# Nanobody mutations at a beta/gamma crystallin interface

The target was a beta/gamma crystallin from Pseudonocardiaceae.

Target sequence: MSFLPKKFAVAAAGAAVLAAVAAAQPAAAATPQMVFYTGAFLTGSKTVADLDTSGQCQNLDPVAWSAHNPSSEKVEVFYKADCAPGLPGIPNDDRRVTMLAGYYESFRLPALSYRVVD

Starting nanobody, numbered sequentially along the chain: QVQLQESGGGLEQAGDSLRLSCAASGLTFRNVAIGWFRQAPGKEREFVAYIRLSDGFTYYTNSVKGRFTISRDNAKNTVYLQMNSLKPEDTAVYYCARPIRYDAGSRIEPKYYWGQGTQVTVSS

Predicted complex (target, then binder):
Amino acid sequence: MSFLPKKFAVAAAGAAVLAAVAAAQPAAAATPQMVFYTGAFLTGSKTVADLDTSGQCQNLDPVAWSAHNPSSEKVEVFYKADCAPGLPGIPNDDRRVTMLAGYYESFRLPALSYRVVD
Amino acid sequence: QVQLQESGGGLEQAGDSLRLSCAASGLTFRNVAIGWFRQAPGKEREFVAYIRLSDGFTYYTNSVKGRFTISRDNAKNTVYLQMNSLKPEDTAVYYCARPIRYDAGSRIEPKYYWGQGTQVTVSS
């Protein structure tokens, strides 16, 4: 069972944050998010995952059996780690499912990774 | 609006069978999943099974695998839960449910449309 820990921008509660250029001030993250669940049908423990809009692959821990996409991003969810591609000649490539904005899905296999797609 | 109505609950003896129905209205059948949850007295509501209406894919919690079967009749907009080999542990109010699609600014907690529930009681 795992939780997506709250993302904390390092705020200037102590005073020293303002000594840095803008890159040292944490951006307040309005980062689009996806929610993954360890159980089917949006049950079990959840991971609130920040989406990397550059499209880099992000791995899941724990694995997920369902998800919902409250973001405006299109997300591919993979049944292999590292967004591994399907093998040639595999009928009914079930290595991934595309989740449009606002959609939910209960996965046929445990989901292991995801990425934003355009 | 989406409305869900369960029926078919009753009193059964252990080992008997019972079939629950979930009539759904106000939804397009192809784009939704319908699930069953149950709540025993003094316990939290727990997931039982679901069916994806577009392709008929099914999933069951471990405690009911091999005993319960979820199915659909798209023409009647109805989902069924066939419960065989009933045990006293299956005693609960059974609810059908569907998740609500999320929009921008949405919550991270799931929301469901719920039916009213139907009581299943299994005596030993």

Every structure and binding outcome described here was computed, and none was measured.

## CDR3 and the target's Phe41 loop

The first design combined Y102A, E109D and Y112L and ranked far lower than the starting nanobody, which remained the template. In that template, Tyr102 lay against target His68, Glu109 formed a salt bridge with target Lys46, and Tyr112 hydrogen-bonded to the backbone of target Phe41 and Leu42. The mutations removed two rings and shortened the acid. The variant could not be placed reliably, and their separate effects were unknown.

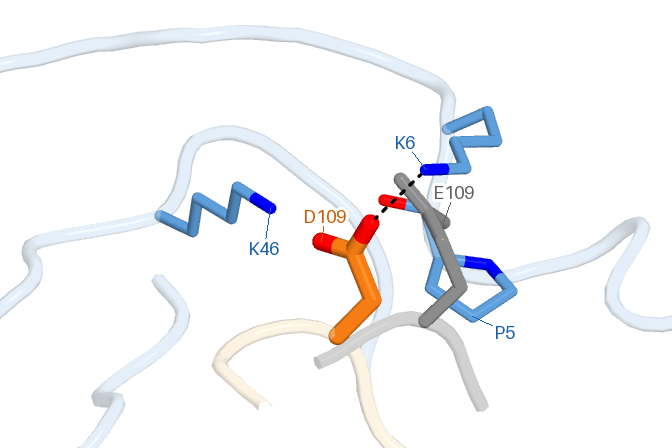
E109D beside target Pro5, Lys6 and Lys46, with the old side chain gray, the new one orange and target residues blue, as in all close-ups. Each close-up shows one of several predicted models, with close polar atoms joined by dashes; the discussion ignores those that don't recur across predictions.

P99M was predicted to be highly deleterious. Binder Pro99 nestled among target Phe41, Leu42 and Tyr104, whereas the methionine design had no dependable binding mode. A long, flexible side chain may have fitted poorly there, or CDR3 may have needed proline's backbone restraint.

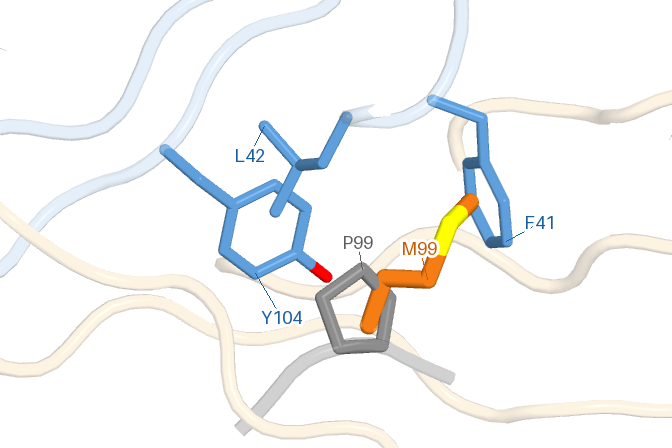
P99M overlaid on the earlier design's pose, with target Phe41, Leu42 and Tyr104.

## CDR2 and the CDR3 contact at target His68

The R52N design ranked higher and became the template. Binder Arg52 had formed a salt bridge with target Glu105 and a hydrogen bond to the backbone of target Ser106, but sat close to the positive charge of target Arg108. Asparagine made no persistent contact. Relief from a bulky, like-charged neighbor may have helped, although the contacts alone did not explain the gain.

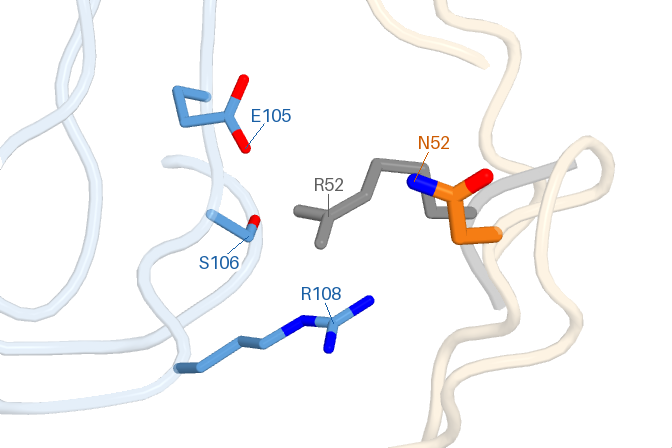
R52N with target Glu105, Ser106 and Arg108.

Y102T was predicted to be neutral and was not retained. Threonine preserved the binder's contact with target His68 and its backbone hydrogen bond to target Gly102, and added a hydrogen bond to the histidine. A small polar side chain apparently could replace the ring.

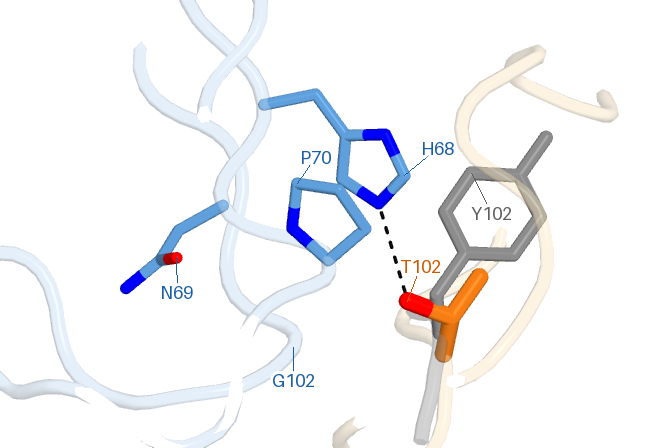
Y102T with target His68, Asn69, Pro70 and Gly102.

F57Y gave a better predicted binder and was carried forward. Both rings at this CDR2 position rested against target Arg108, a favorable arrangement for an aromatic face and a cation. The hydroxyl may have suited the polar surroundings, but no new contact accounted for the improvement.

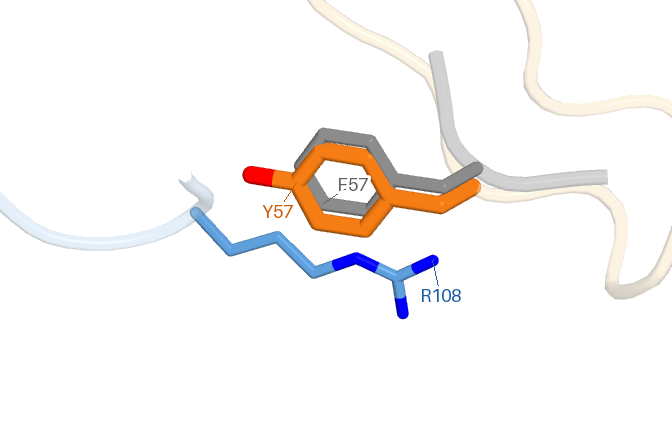
F57Y with target Arg108.

## CDR3 and the target's Pro70 loop

With R101S, G105L, I108H and Y112Q together, the nanobody was expected to be a much weaker binder. In the template, Arg101 lay along target Gly102 and Tyr103, Gly105 shared a backbone hydrogen bond with target Pro70, Ile108 touched target Val35, and Tyr112 held the target's Phe41 loop. No credible complex emerged, perhaps because several anchors changed at once.

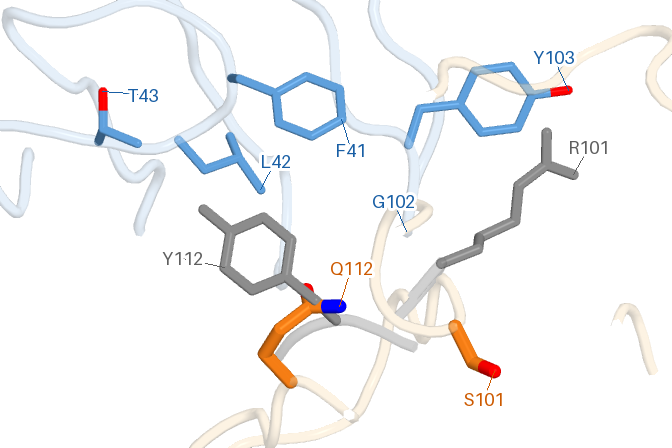
Y112Q and R101S superimposed on the earlier pose, with target Phe41, Leu42, Thr43, Gly102 and Tyr103.

The combination of N52R, I100G, A104D and I108N was predicted to be severely damaging. Binder Asn52 and Ile100 had only grazed the target, while Ala104 met target Ser72 and Ile108 met target Val35. The variant's placement was uncertain. It restored the less favored arginine, probably loosened CDR3 and made two nonpolar contact residues polar, any of which could have contributed.

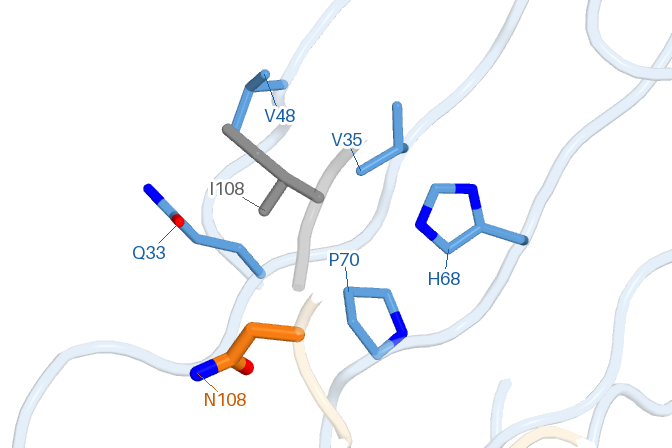
I108N overlaid on the earlier pose, with target Gln33, Val35, Val48, His68 and Pro70.

A design carrying V32Y, I100V, D103R and G105E ranked far higher and became the template. Binder positions 32 and 100 stayed at the fringe of target Tyr104. Whereas Asp103 had only brushed target Pro70, Arg103 lay against Pro70 and Ala101 and hydrogen-bonded to Ser72 of the target, using both its long aliphatic stem and its polar tip.

Binder Glu105 made little contact, and the backbone hydrogen bond to target Pro70 passed from binder position 105 to Ala104. Binder Arg101 also reached target Tyr104, and binder Tyr102 gained a backbone hydrogen bond to target His68. These changes suggested a better seated CDR3, but no single mutation could be credited.

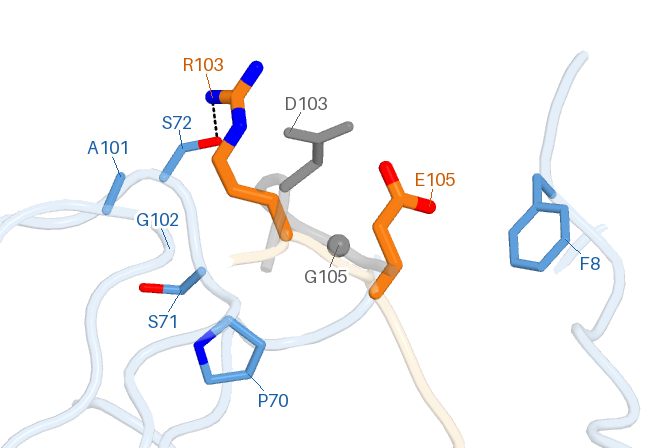
D103R and G105E with target Phe8, Pro70, Ser71, Ser72, Ala101 and Gly102.

## The target's Ser106 strand and Val35 patch

N52K was predicted to be tolerated without benefit, so the template kept asparagine. Lysine recovered the salt bridge to target Glu105 and the hydrogen bond to the backbone of target Ser106, but again brought positive charge near target Arg108. Attraction and repulsion may have roughly cancelled.

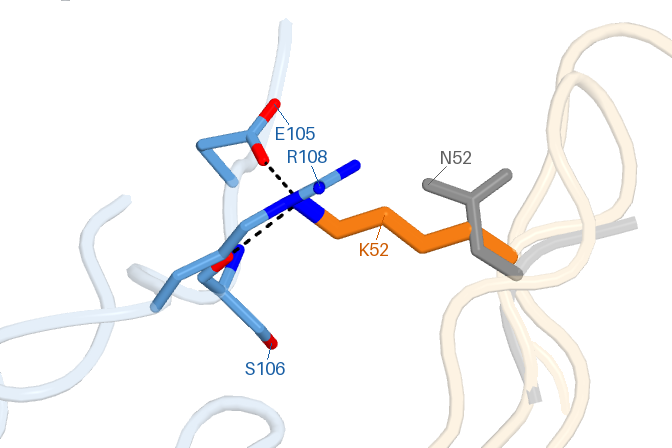
N52K with target Glu105, Ser106 and Arg108.

Together, D55V, I108V and P110A produced a far poorer predicted binder. The template's Asp55 paired with target Arg108, its Ile108 spanned target Val35 and Pro70, and its Pro110 rested on target Tyr37. The variant had no well-defined orientation, plausibly because it lost a salt bridge while two nonpolar side chains shrank.

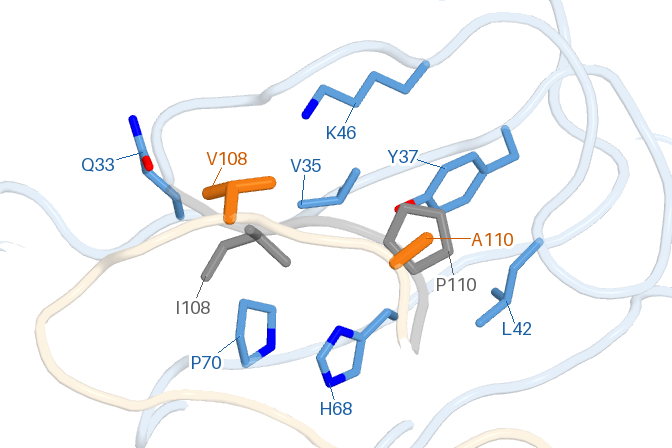
I108V and P110A placed on the earlier pose, with target Gln33, Val35, Tyr37, Leu42, Lys46, His68 and Pro70.

The design with A33G, Y50F, P99V and S106V ranked much lower. Binder Ala33 had made a backbone hydrogen bond to target Tyr104, and binder Tyr50 had covered target Ala40, Phe41 and Ser106. The binder's own Ser106 had no lasting contact. No reliable complex was obtained. Losing binder Pro99 was a plausible cause, given the methionine result, but was not isolated here.

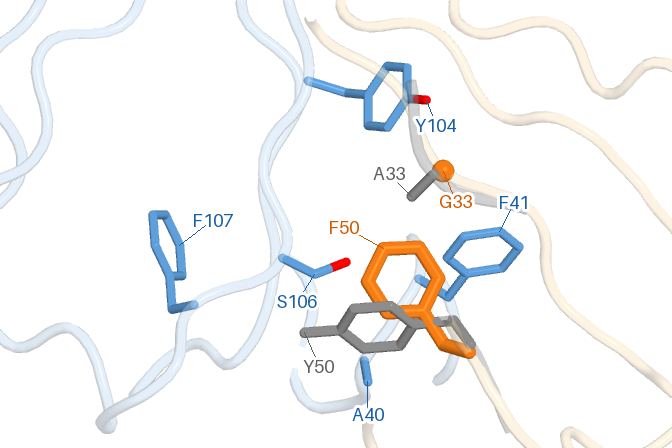
Y50F and A33G overlaid on the earlier pose, with target Ala40, Phe41, Tyr104, Ser106 and Phe107.

A33E, N52K and I108L were jointly predicted to be advantageous, and all three entered the template. Binder Glu33 kept the backbone hydrogen bond to target Tyr104, contacted that ring and target Phe41, and hydrogen-bonded to both the side chain and backbone of target Ser106. It did, however, approach the negative charge of target Glu105.

Binder Lys52 paired with that target glutamate, perhaps offsetting the repulsion, and now lay against target Arg108. Binder Leu108 retained isoleucine's contacts and added target Gln33. Since N52K alone had been neutral, the gain probably required at least one of its companions.

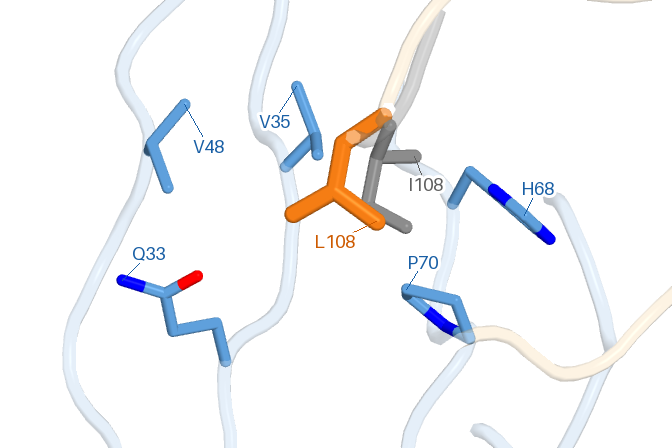
I108L with target Gln33, Val35, Val48, His68 and Pro70.

## The target surface from Tyr103 to Arg108

Combining Y32F, P99T, R101I and Y102R was predicted to be strongly deleterious. Binder Phe32 remained peripheral, Thr99 lost proline's contact with target Phe41, and Ile101 no longer engaged target Tyr103 or Tyr104. Binder Arg102 touched target Tyr103, giving up the bonds to target His68 and Gly102. Binder Arg103 and Ala104 also lost their hold on target Pro70, suggesting that the disturbance spread along CDR3.

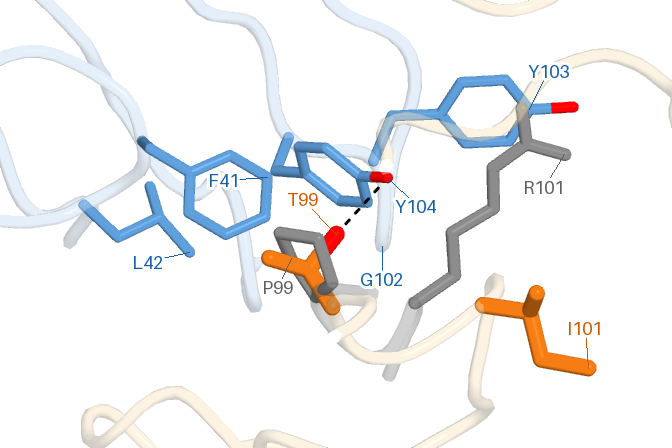
P99T and R101I with target Phe41, Leu42, Gly102, Tyr103 and Tyr104.

K52P, Y57L, Y59P and Y102W yielded a design expected to bind far more weakly. The mutations removed the binder's salt bridge to target Glu105 and its rings against target Arg108 and Ala40, and enlarged the residue beside target His68. The complex could not be modelled with confidence. Two new prolines might also have distorted CDR2.

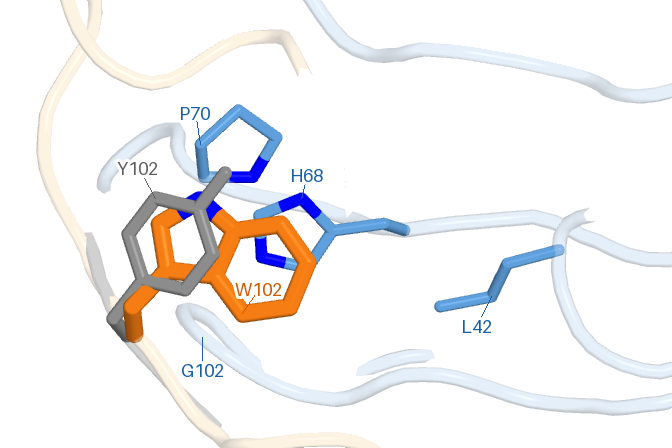
Y102W with target Leu42, His68, Pro70 and Gly102.

R101L ranked lower than the template. Leucine still lay against target Tyr103 and Tyr104 but could not reproduce arginine's hydrogen bond to Tyr103. Although binder Leu108 gained target Val48, both it and binder Arg103 lost target Pro70, and binder Tyr102 lost its bond to target His68. Arginine's polar end may therefore have helped position the loop.

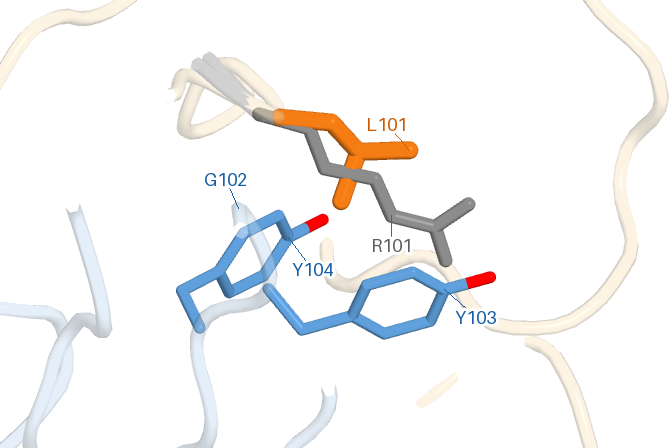
R101L with target Gly102, Tyr103 and Tyr104.

Y57N made a poorer predicted binder. Asparagine scarcely reached target Arg108, binder Lys52 shifted its contact from that residue toward target Ser106, and binder Arg101 lost its hydrogen bond to target Tyr103. Together with F57Y, this suggested that polarity helped here only when the ring was kept.

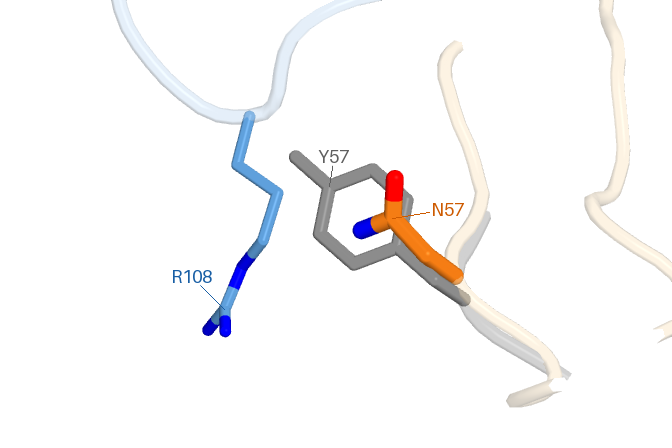
Y57N with target Arg108.

The set E33R, K52G and Y112P was predicted to be highly damaging. It removed the binder side chains that bonded to target Ser106, target Glu105 and the backbone of the target's Phe41 loop. No trustworthy arrangement was found, and the loss could not be assigned to one mutation.

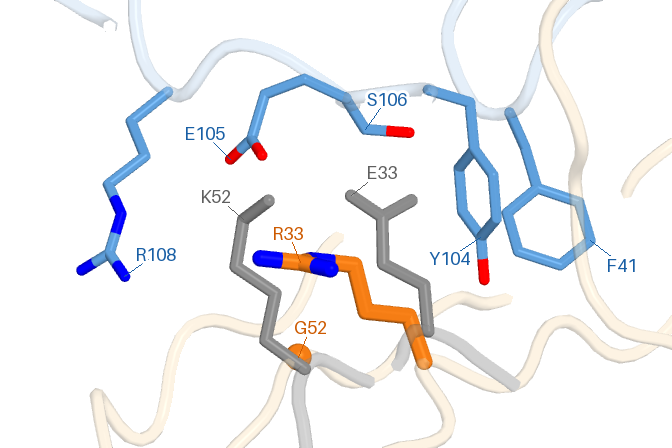
E33R and K52G superimposed on the earlier pose, with target Phe41, Tyr104, Glu105, Ser106 and Arg108.

## The interface as a whole

The best design carried V32Y, A33E, R52K, F57Y, I100V, D103R, G105E and I108L relative to the start. It ranked far higher than the starting nanobody, and its interface was predicted with confidence.

Final sequence: QVQLQESGGGLEQAGDSLRLSCAASGLTFRNYEIGWFRQAPGKEREFVAYIKLSDGYTYYTNSVKGRFTISRDNAKNTVYLQMNSLKPEDTAVYYCARPVRYRAESRLEPKYYWGQGTQVTVSS

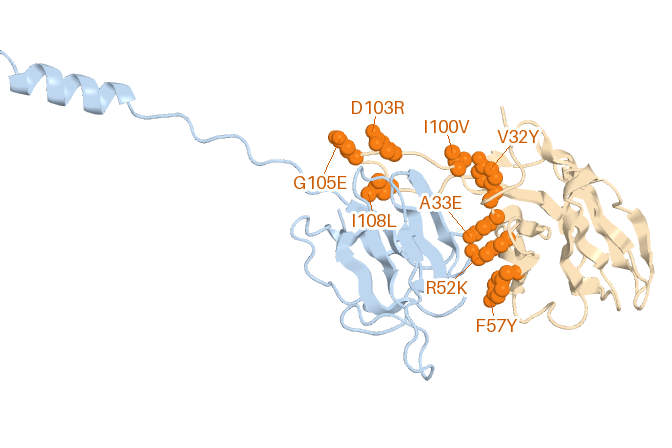
The final complex, with the target pale blue, the binder pale orange and side chains that differ from the start as orange spheres.

The predictions favored a ring-rich binder surface around target Ala40, Phe41 and Leu42, supplied by Phe37, Phe47, Tyr50, Tyr59, Pro99, Pro110 and Tyr112. Among these, only Pro99 was changed alone. Target Arg108 was best met by tyrosine at binder position 57, with Asp55 as its charge partner. Binder Glu33 and Lys52 complemented target Glu105 and Ser106, although lysine alone brought no gain.

In CDR3, the favored design had arginine at 101 against the target's tyrosines, arginine at 103 beside target Pro70, leucine at 108 over target Val35, and glutamate at 109 opposite target Lys46. Binder position 102 accepted tyrosine or threonine, both of which preserved the backbone bond to target Gly102.

The predictions argued against replacing binder Pro99, substituting a purely nonpolar residue for Arg101, removing the ring at 57 or keeping arginine at 52. They also disfavored every design that altered binder Tyr112 or stripped several established contacts at once, although those combinations did not reveal which loss mattered most.